Biochemist: The target is a DUF4286 domain-containing protein from Cytophagales: MVVYNVTMNVDSGIEKDWFQWMKDIHIKNVIETGYFVDCKVFQLISDEPQGTTYAFQYFADAYEDVLKYQEEHGARLQMEVVSRYGDKVMSFRTMLEQVHQHIG

The starting binder is an antibody Fv: VH: QVQLVQSGAEVKKPGASVKVSCKASGYIPANLKIHWVRQAPGQGLEWMGYIQLPPGYAKYNEKFRGKATMTSDTSASTAYMELSSLRSDDTAVYYCARYGYRTRAFEYWGQGTTVTVSS VL: DIVMTQSPSTLSASVGDRVTITCKASQDIYFYLAWYQQKPGKAPKLLISDAENLESGVPSRFSGSGSGTEFTLTISSLQPDDFATYFCQQSRRYPYTFGQGTKLEIK

Folding the sequences together gives this model.
């Protein structure tokens, strides 16, 4: 299990519009590429002075699926966000591999 | 009831080709992946790859690239695997299986299709 | 490719015995290991996922343990229905790979 984690810092002035568009359009477009099986969205709990930070966690079966997504769709789907919101949304990307699971 | 139903046994001569089908029924997830696994007589299991329905994306184990071609019919929830230029060492049972992202394992298996290549 | 090695290749045991099958991975696979049972003429059946998670409908006498590169399947009290071949499989990296199998024979 690999998580393609997209961290987005969003200007407060556009946050509501951006989040609705993310839920209705962008996340669906990412999932429809077929490389991810699920997406979980988290908001960073902090006293940030600039905007609100969200983590979009896209779950893939293997890290090669994430590499293929980036090769085939990454630039296009990143531009989807950039063309709509410009510098009011800043993004950072990491890949996380699940190395342990404890069931309580 | 998730079920995977495969096409019947095939007997082929060397050099021929064969196309095996795998129809999924019951609960069908939006991003259905059908995997293919080979078992030669008296041997273990070998993962061959998968096809995703939709959009028809296939991932191959490189060992079988050029031998196997995976295709699909999304409207019928059916995956196909064609084996080309058959040789006697292609004699095996070919399973389709559905991979579960929660289990990270093959949760459901077809009944298997026996392909026999003999002169 | 990640090589999965099972031992023993064949195991003979009596009804009521405790049996253990070992699976070793050539690389760290964390917890990405499944166990399957296959009876003659039948497709494999998933028994255990994520190294230790017993699948629904599988008898509680089956258990899995291990992480990293070494894993075990244990049957605490062997029953006649447990005659089969058992396979481990890793799902950390493509290509997915299986152990060569362990044939469990009941005396």
């Amino acid at each position: 299990m690999v998580v393609y984690n997209v961290t987005m810092n969003v200007d407060s002035g556009i946050e509501k519009d951006w989040f609705q568009w993310m839920k209705d359009i962008h996340i669906k477009n990412v999932i429809e590429t077929g490389y991810f099986v699920d997406c979980k969205v988290f908001q960073l709990i902090s006293d940030e002075p600039q905007g609100t930070t969200y983590a979009f966690q896209y779950f893939a079966d293997a890290y090669e699926d994430v590499l293929k997504y980036q090769e085939e769709h990454g630039a296009r789907l990143q531009m989807e966000v950039v063309s709509r919101y410009g510098d009011k949304v800043m993004s950072f990307r990491t890949m996380l591999e699940q190395v342990h699971q404890h069931i309580g | 009831q998730v079920q995977l139903v495969q096409s019947g046994a095939e007997v082929k001569k060397p050099g021929a080709s064969v196309k095996v089908s795998c129809k999924a029924s019951g609960y069908i997830p939006a991003n259905l992946k059908i995997h293919w696994v080979r078992q030669a007589p008296g041997q273990g299991l070998e993962w061959m790859g998968y096809i995703q329905l939709p959009p028809g994306y296939a991932k191959y184990n490189e060992k079988f690239r050029g031998k196997a071609t995976m295709t699909s019919d999304t409207s019928a929830s059916t995956a196909y695997m064609e084996l080309s230029s058959l040789r006697s060492d292609d004699t095996a049972v070919y399973y389709c299986a559905r991979y579960g992202y929660r289990t990270r394992a093959f949760e459901y298996w077809g009944q298997g299709t026996t392909v026999t290549v003999s002169s | 490719d990640i090589v999965m090695t099972q031992s023993p290749s064949t195991l003979s045991a009596s009804v009521g015995d405790r049996v253990t099958i070992t699976c070793k991975a050539s690389q760290d696979i964390y917890f990405y290991l499944a166990w399957y049972q296959q009876k003659p003429g039948k497709a494999p059946k998933l028994l255990i996922s994520d190294a230790e998670n017993l699948e629904s409908g599988v008898p509680s006498r089956f258990s899995g343990s291990g992480s990293g590169t070494e894993f075990t399947l244990t049957i605490s009290s062997l029953q006649p229905d447990d005659f089969a071949t058992y396979f481990c499989q890793q799902s950390r990296r493509y290509p997915y790979t299986f152990g060569q199998g362990t044939k469990l024979e009941i005396k």

Where do they meet?

Structural biologist: The site spans target residues I31 to K40, the acidic stretch from D61 to D65, and the two ends of the chain, M1 and E97 to I103. The binder's heavy chain (HC) and light chain (LC) are each numbered sequentially. All the complexes are modeled, so every outcome is a prediction rather than a measurement.

Biochemist: With the starting binder as the template, what do LC F31I, Y32T and Y94D do?

Structural biologist: LC F31 lies along target Q98 to Q101, LC Y32 hydrogen-bonds to the backbone of target M1 and Q98, and LC Y94 contacts target A62, E64 and D65. Predicted affinity falls sharply, and no reliable pose emerges. Lost aromatic packing and an aspartate beside acidic residues are plausible causes, but they cannot be separated.

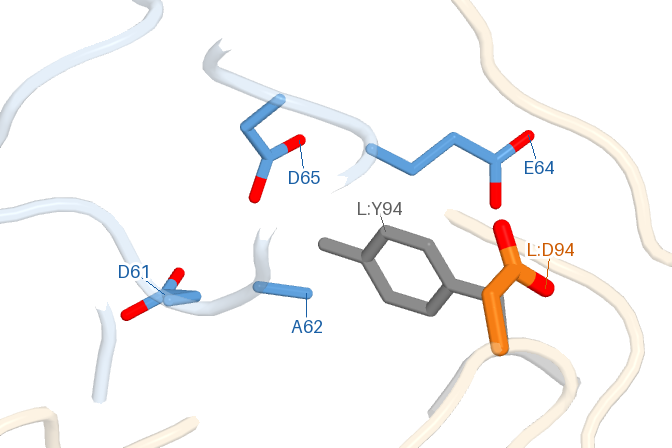
LC Y94D is laid onto the template's pose, with the old side chain gray, the new one orange and target D61, A62, E64 and D65 blue. Dashes in these pictures mark polar contacts in a single prediction; only those that persist from model to model count as bonds in the text.

Biochemist: What about HC Y101F with LC Y30W and Y94R?

Structural biologist: HC Y101 rests against target M1 and V37, LC Y30 touches target V99, and LC Y94 hydrogen-bonds to target D65. This combination is predicted to destabilize the complex greatly. Without a trustworthy pose, contacts cannot explain why.

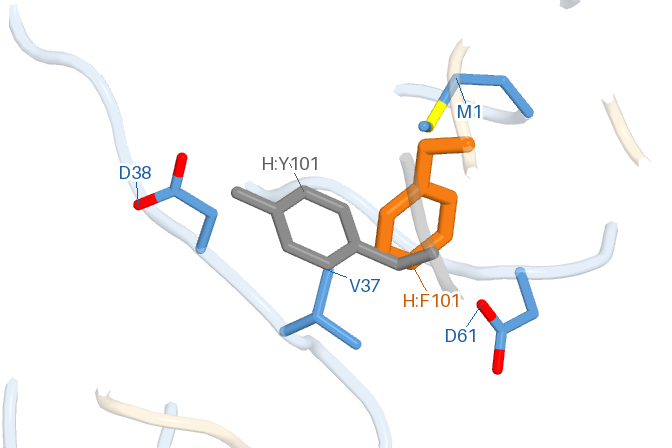
HC Y101F is shown with target M1, V37, D38 and D61.

Biochemist: And HC Y50G with LC S91D and Y94P?

Structural biologist: Both tyrosines hydrogen-bond to target D65, while LC S91 has no lasting contact. Predicted affinity is about unchanged. Of the new residues, only LC P94 touches the target, at E64. LC R93 loses its salt bridge to target E97, but HC K59 pairs with target D61 and D65 and HC P55 meets target G34, which may compensate. The template stays.

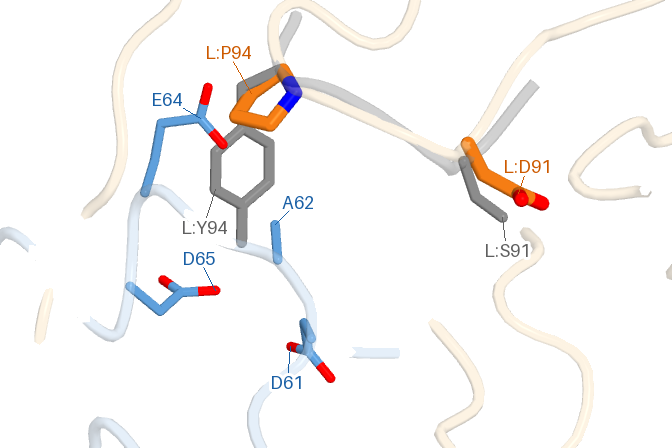
LC Y94P and S91D appear with target D61, A62, E64 and D65.

Biochemist: What does HC Y57R do alone?

Structural biologist: The tyrosine, in CDR-H2, leans on target Y35. With arginine, predicted affinity rises, and this candidate becomes the template. HC R57 keeps that packing and adds hydrogen bonds to target Y35 and the T33 backbone. Its long reach and hydrogen-bond donors seem to outweigh the bonds lost from HC Y50 to target D65 and from LC D50 to target Q101.

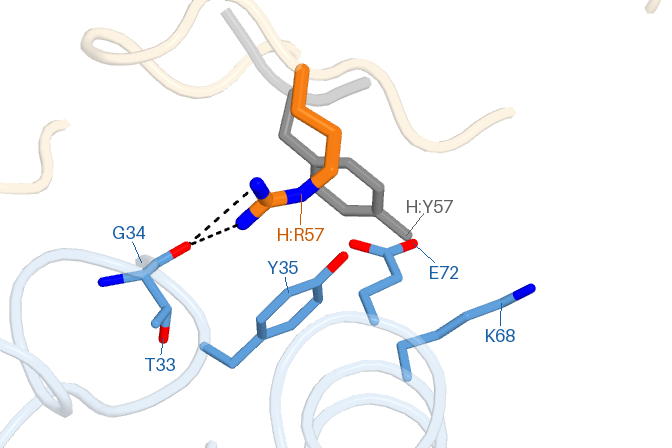
HC Y57R is shown with target T33, G34, Y35, K68 and E72.

Biochemist: And HC R57D at the same position?

Structural biologist: This replaces the arginine bonded to target T33 and Y35, and predicted affinity falls. The aspartate loses those contacts and sits near target E72, which probably repels it. HC Y50 regains its bond to target D65, but HC K59 loses a salt bridge to target E64. Arginine stays.

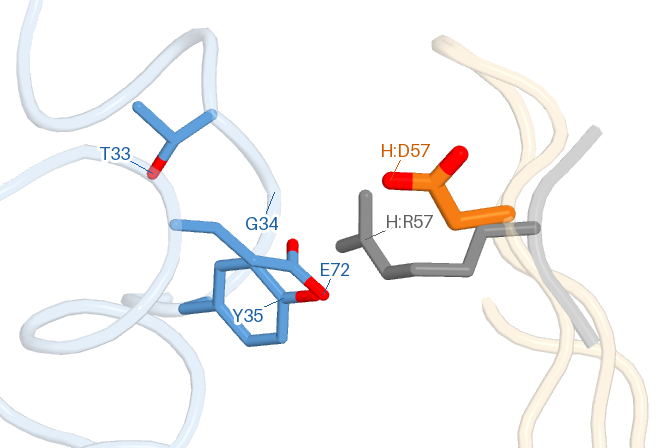
HC R57D appears with target T33, G34, Y35 and E72.

Biochemist: How about HC P55K and R104N with LC Y30I?

Structural biologist: HC P55 has no persistent contact, HC R104 hydrogen-bonds to target Q101, and LC Y30 touches target V99. Together the changes are predicted to stabilize the complex, and all enter the template. HC K55 bonds to the backbone of target E32, HC N104 bonds to target Q98 and the M1 backbone, and LC I30 covers target E97 and V99. Among other shifts, HC Y101 gains a hydrogen bond to target D38, while LC F31 leaves target Q101. The new polar contacts probably help, though no single change can take the credit.

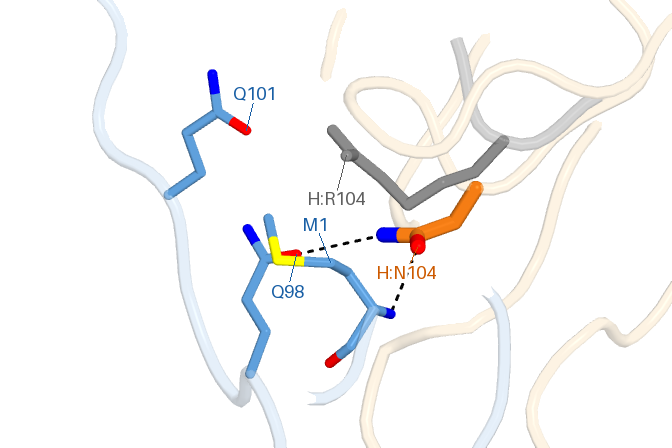
HC R104N is shown with target M1, Q98 and Q101.

Biochemist: What happens with HC Q52N?

Structural biologist: The glutamine lies against target G34 and hydrogen-bonds to its backbone. Predicted affinity holds level, so the template stands. The shorter asparagine keeps the bond without the packing. Gains elsewhere, including salt bridges from HC K33 to target D65 and HC K55 to target E32, may offset that loss.

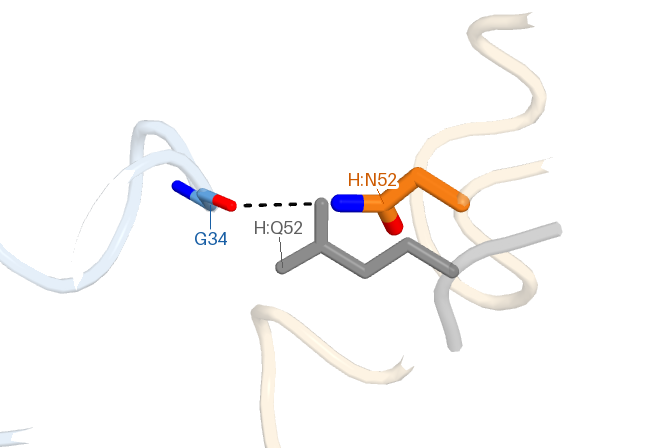
HC Q52N appears beside target G34.

Biochemist: And HC G100R?

Structural biologist: This CDR-H3 glycine makes no regular contact with the target, and the change leaves predicted affinity about where it was. The arginine finds no partner either, which likely explains the result. Glycine stays.

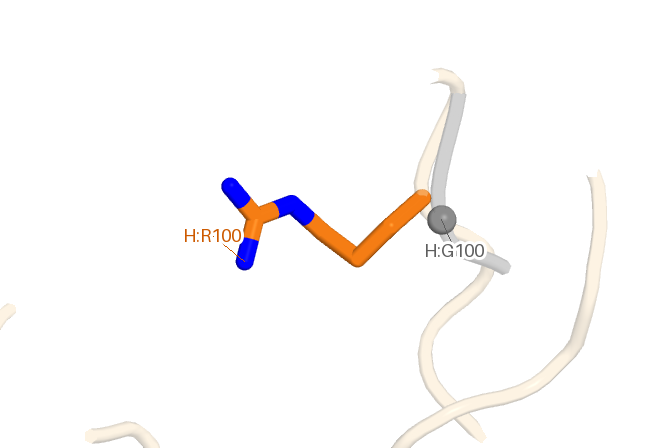
HC G100R is shown with no target residue near enough to draw.

Biochemist: What does HC K59S do?

Structural biologist: The lysine forms a salt bridge with target E64. Replacing it is predicted neither to stabilize nor to destabilize the complex, and the template keeps it. Serine has no steady partner, HC Q52 and K55 lose their bonds to the target backbone, and LC Y94 gains a backbone hydrogen bond with target E64. The salt bridge appears dispensable.

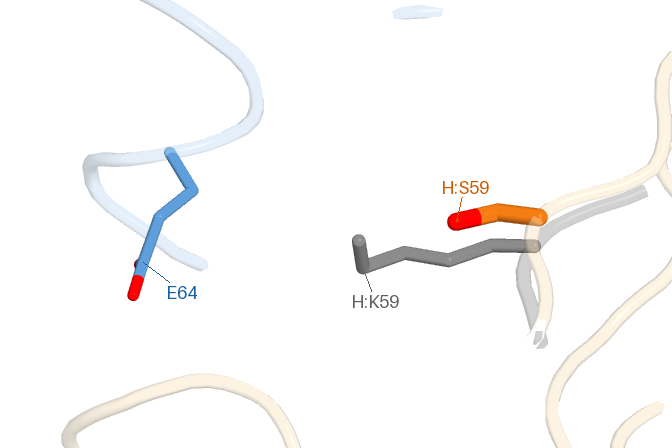
HC K59S appears beside target E64.

Biochemist: How about HC Q52L?

Structural biologist: Again the starting point is glutamine, touching and hydrogen-bonding to target G34. Predicted affinity rises, and leucine joins the template. It gives up the bond but keeps the packing, while HC K55 settles against target T33. Since asparagine keeps only the bond and gains nothing overall, nonpolar cover over this glycine seems the more valuable contact.

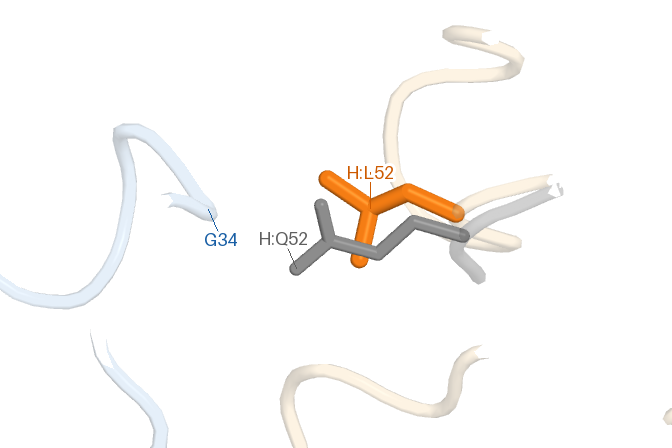
HC Q52L is shown beside target G34.

Biochemist: What about HC K55A, K59N and Y101I?

Structural biologist: HC K55 engages target E32 and T33, and HC K59 pairs with target E64. HC Y101 now nestles among target M1, V37, D38 and F59. Predicted affinity falls steeply. Alanine loses contact, asparagine only grazes target K68, and isoleucine just brushes target M1, although HC Y50 bonds to target D65 again. Because HC K59 tolerates serine, the other changes are the likelier causes.

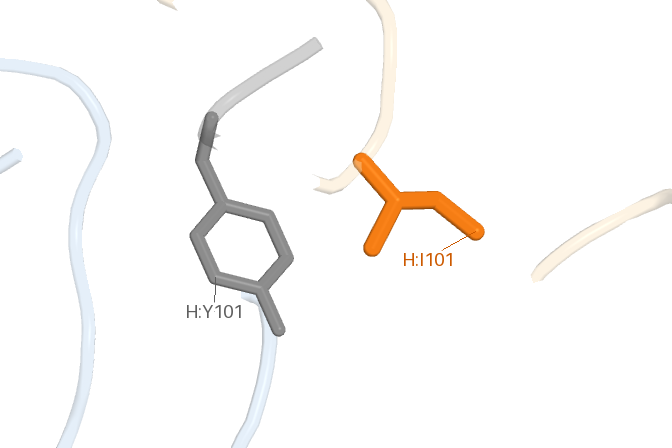
HC Y101I is shown with the template laid onto the candidate's pose and no target residue near enough to draw.

Biochemist: And HC N31I with LC I30V and R92E?

Structural biologist: HC N31 hydrogen-bonds to the backbone of target I31 and F36, LC I30 covers target E97 and V99, and LC R92 forms a salt bridge with target E97. These changes are predicted to destabilize the complex severely, leaving no dependable pose. Isoleucine's side chain cannot hydrogen-bond, and glutamate could repel target E97, so either might contribute.

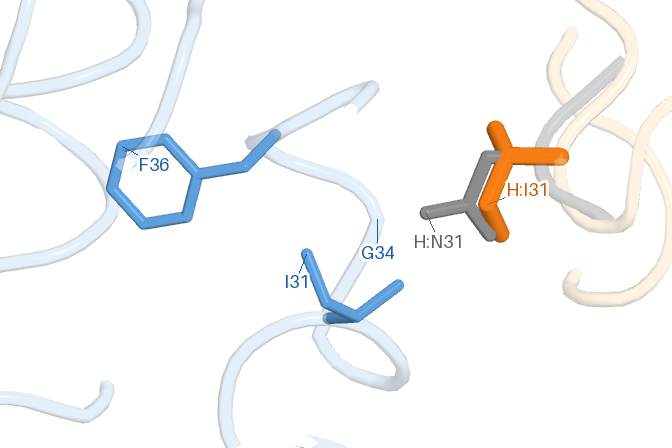
HC N31I is laid onto the template's pose beside target I31, G34 and F36.

Biochemist: What do HC Y101L and LC R92Q and R93I do together?

Structural biologist: The tyrosine occupies the patch around target V37, and both arginines pair with target E97. Predicted affinity falls a long way, and the candidate cannot be placed with confidence. Removing the ring along with both positive charges may weaken separate anchors at once.

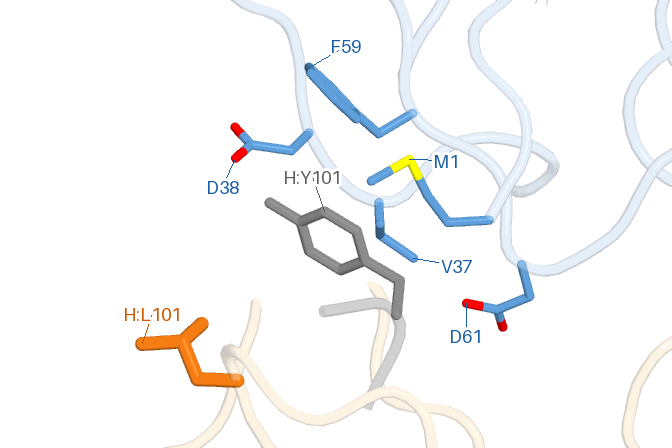
HC Y101L is laid onto the template's pose beside target M1, V37, D38, F59 and D61.

Biochemist: How about HC L52V and Y99W with LC R93L?

Structural biologist: HC L52 covers target G34, HC Y99 lies against target D61, and LC R93 pairs with target E97. The set is predicted to destabilize the complex. Tryptophan still meets target D61, but valine scarcely reaches target G34, LC L93 loses contact, and HC K55 lets go of target E32 and T33. These losses probably outweigh a restored bond from HC Y50 to target D65.

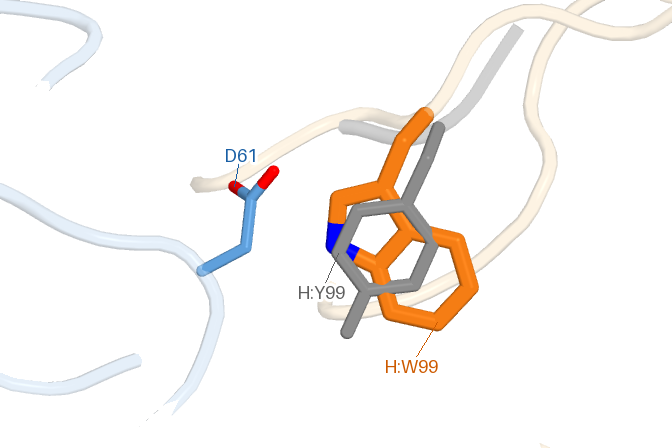
HC Y99W appears beside target D61.

Biochemist: What happens with HC R102N?

Structural biologist: The arginine forms a salt bridge with target D38 but also lies near the positive target K40. Predicted affinity is essentially the same, and arginine stays. Asparagine only skims target Q101, so losing an attraction and a repulsion together may cancel out.

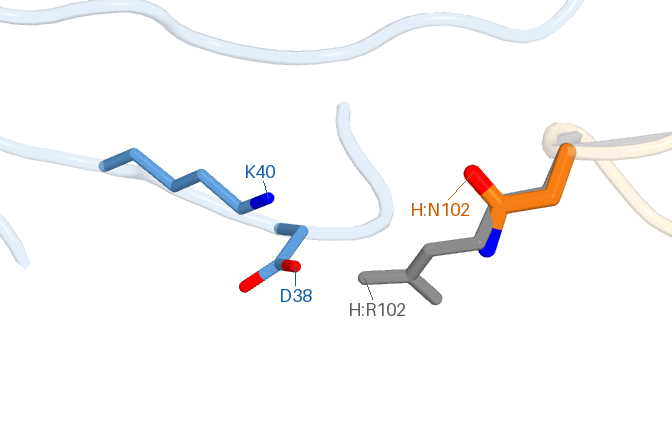
HC R102N is shown with target D38 and K40.

Biochemist: And HC Y101W?

Structural biologist: The tyrosine contacts target M1, V37, D38 and F59, with a hydrogen bond to D38. Predicted affinity hardly moves, and the template is retained. Tryptophan touches the same residues without that bond, suggesting that broad aromatic packing is what counts here.

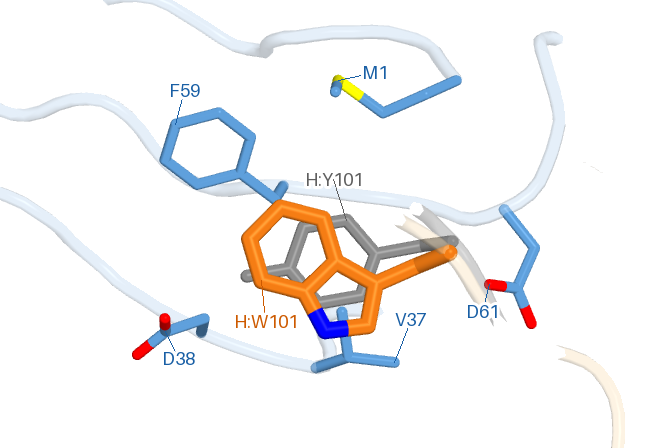
HC Y101W appears with target M1, V37, D38, F59 and D61.

Biochemist: Which candidate is best overall?

Structural biologist: The template carrying HC Q52L, P55K, Y57R and R104N with LC Y30I. Its predicted affinity is far above the starting binder's, and its interface is modeled with confidence.

Its sequence is: VH: QVQLVQSGAEVKKPGASVKVSCKASGYIPANLKIHWVRQAPGQGLEWMGYILLPKGRAKYNEKFRGKATMTSDTSASTAYMELSSLRSDDTAVYYCARYGYRTNAFEYWGQGTTVTVSS VL: DIVMTQSPSTLSASVGDRVTITCKASQDIIFYLAWYQQKPGKAPKLLISDAENLESGVPSRFSGSGSGTEFTLTISSLQPDDFATYFCQQSRRYPYTFGQGTKLEIK

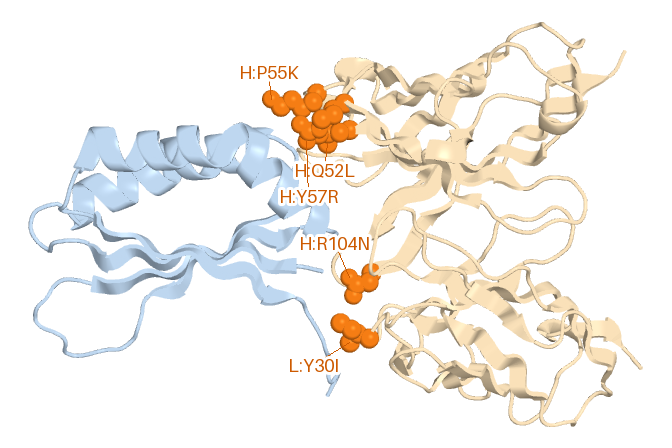
The whole final complex shows the target in pale blue and the binder in pale orange, with side chains that differ from the start as orange spheres.

Biochemist: So what does this target want from a binder?

Structural biologist: The predictions most clearly favor arginine at HC 57, reaching target T33 and Y35, and leucine at HC 52, covering target G34. As a group, they also favor lysine at HC 55 and asparagine at HC 104, both bonding to the target backbone, with isoleucine at LC 30. A large aromatic, tyrosine or tryptophan, suits HC 101.

On the weaker evidence of combined changes, they favor keeping aromatics at LC 31 and 32, asparagine at HC 31, and arginines at LC 92 and 93 facing target E97. HC 59, 100 and 102 each tolerate the single substitution tried. The predictions argue against placing acidic side chains near target E72 or E97, and against trading the aromatics around target M1 and Q98 for smaller residues.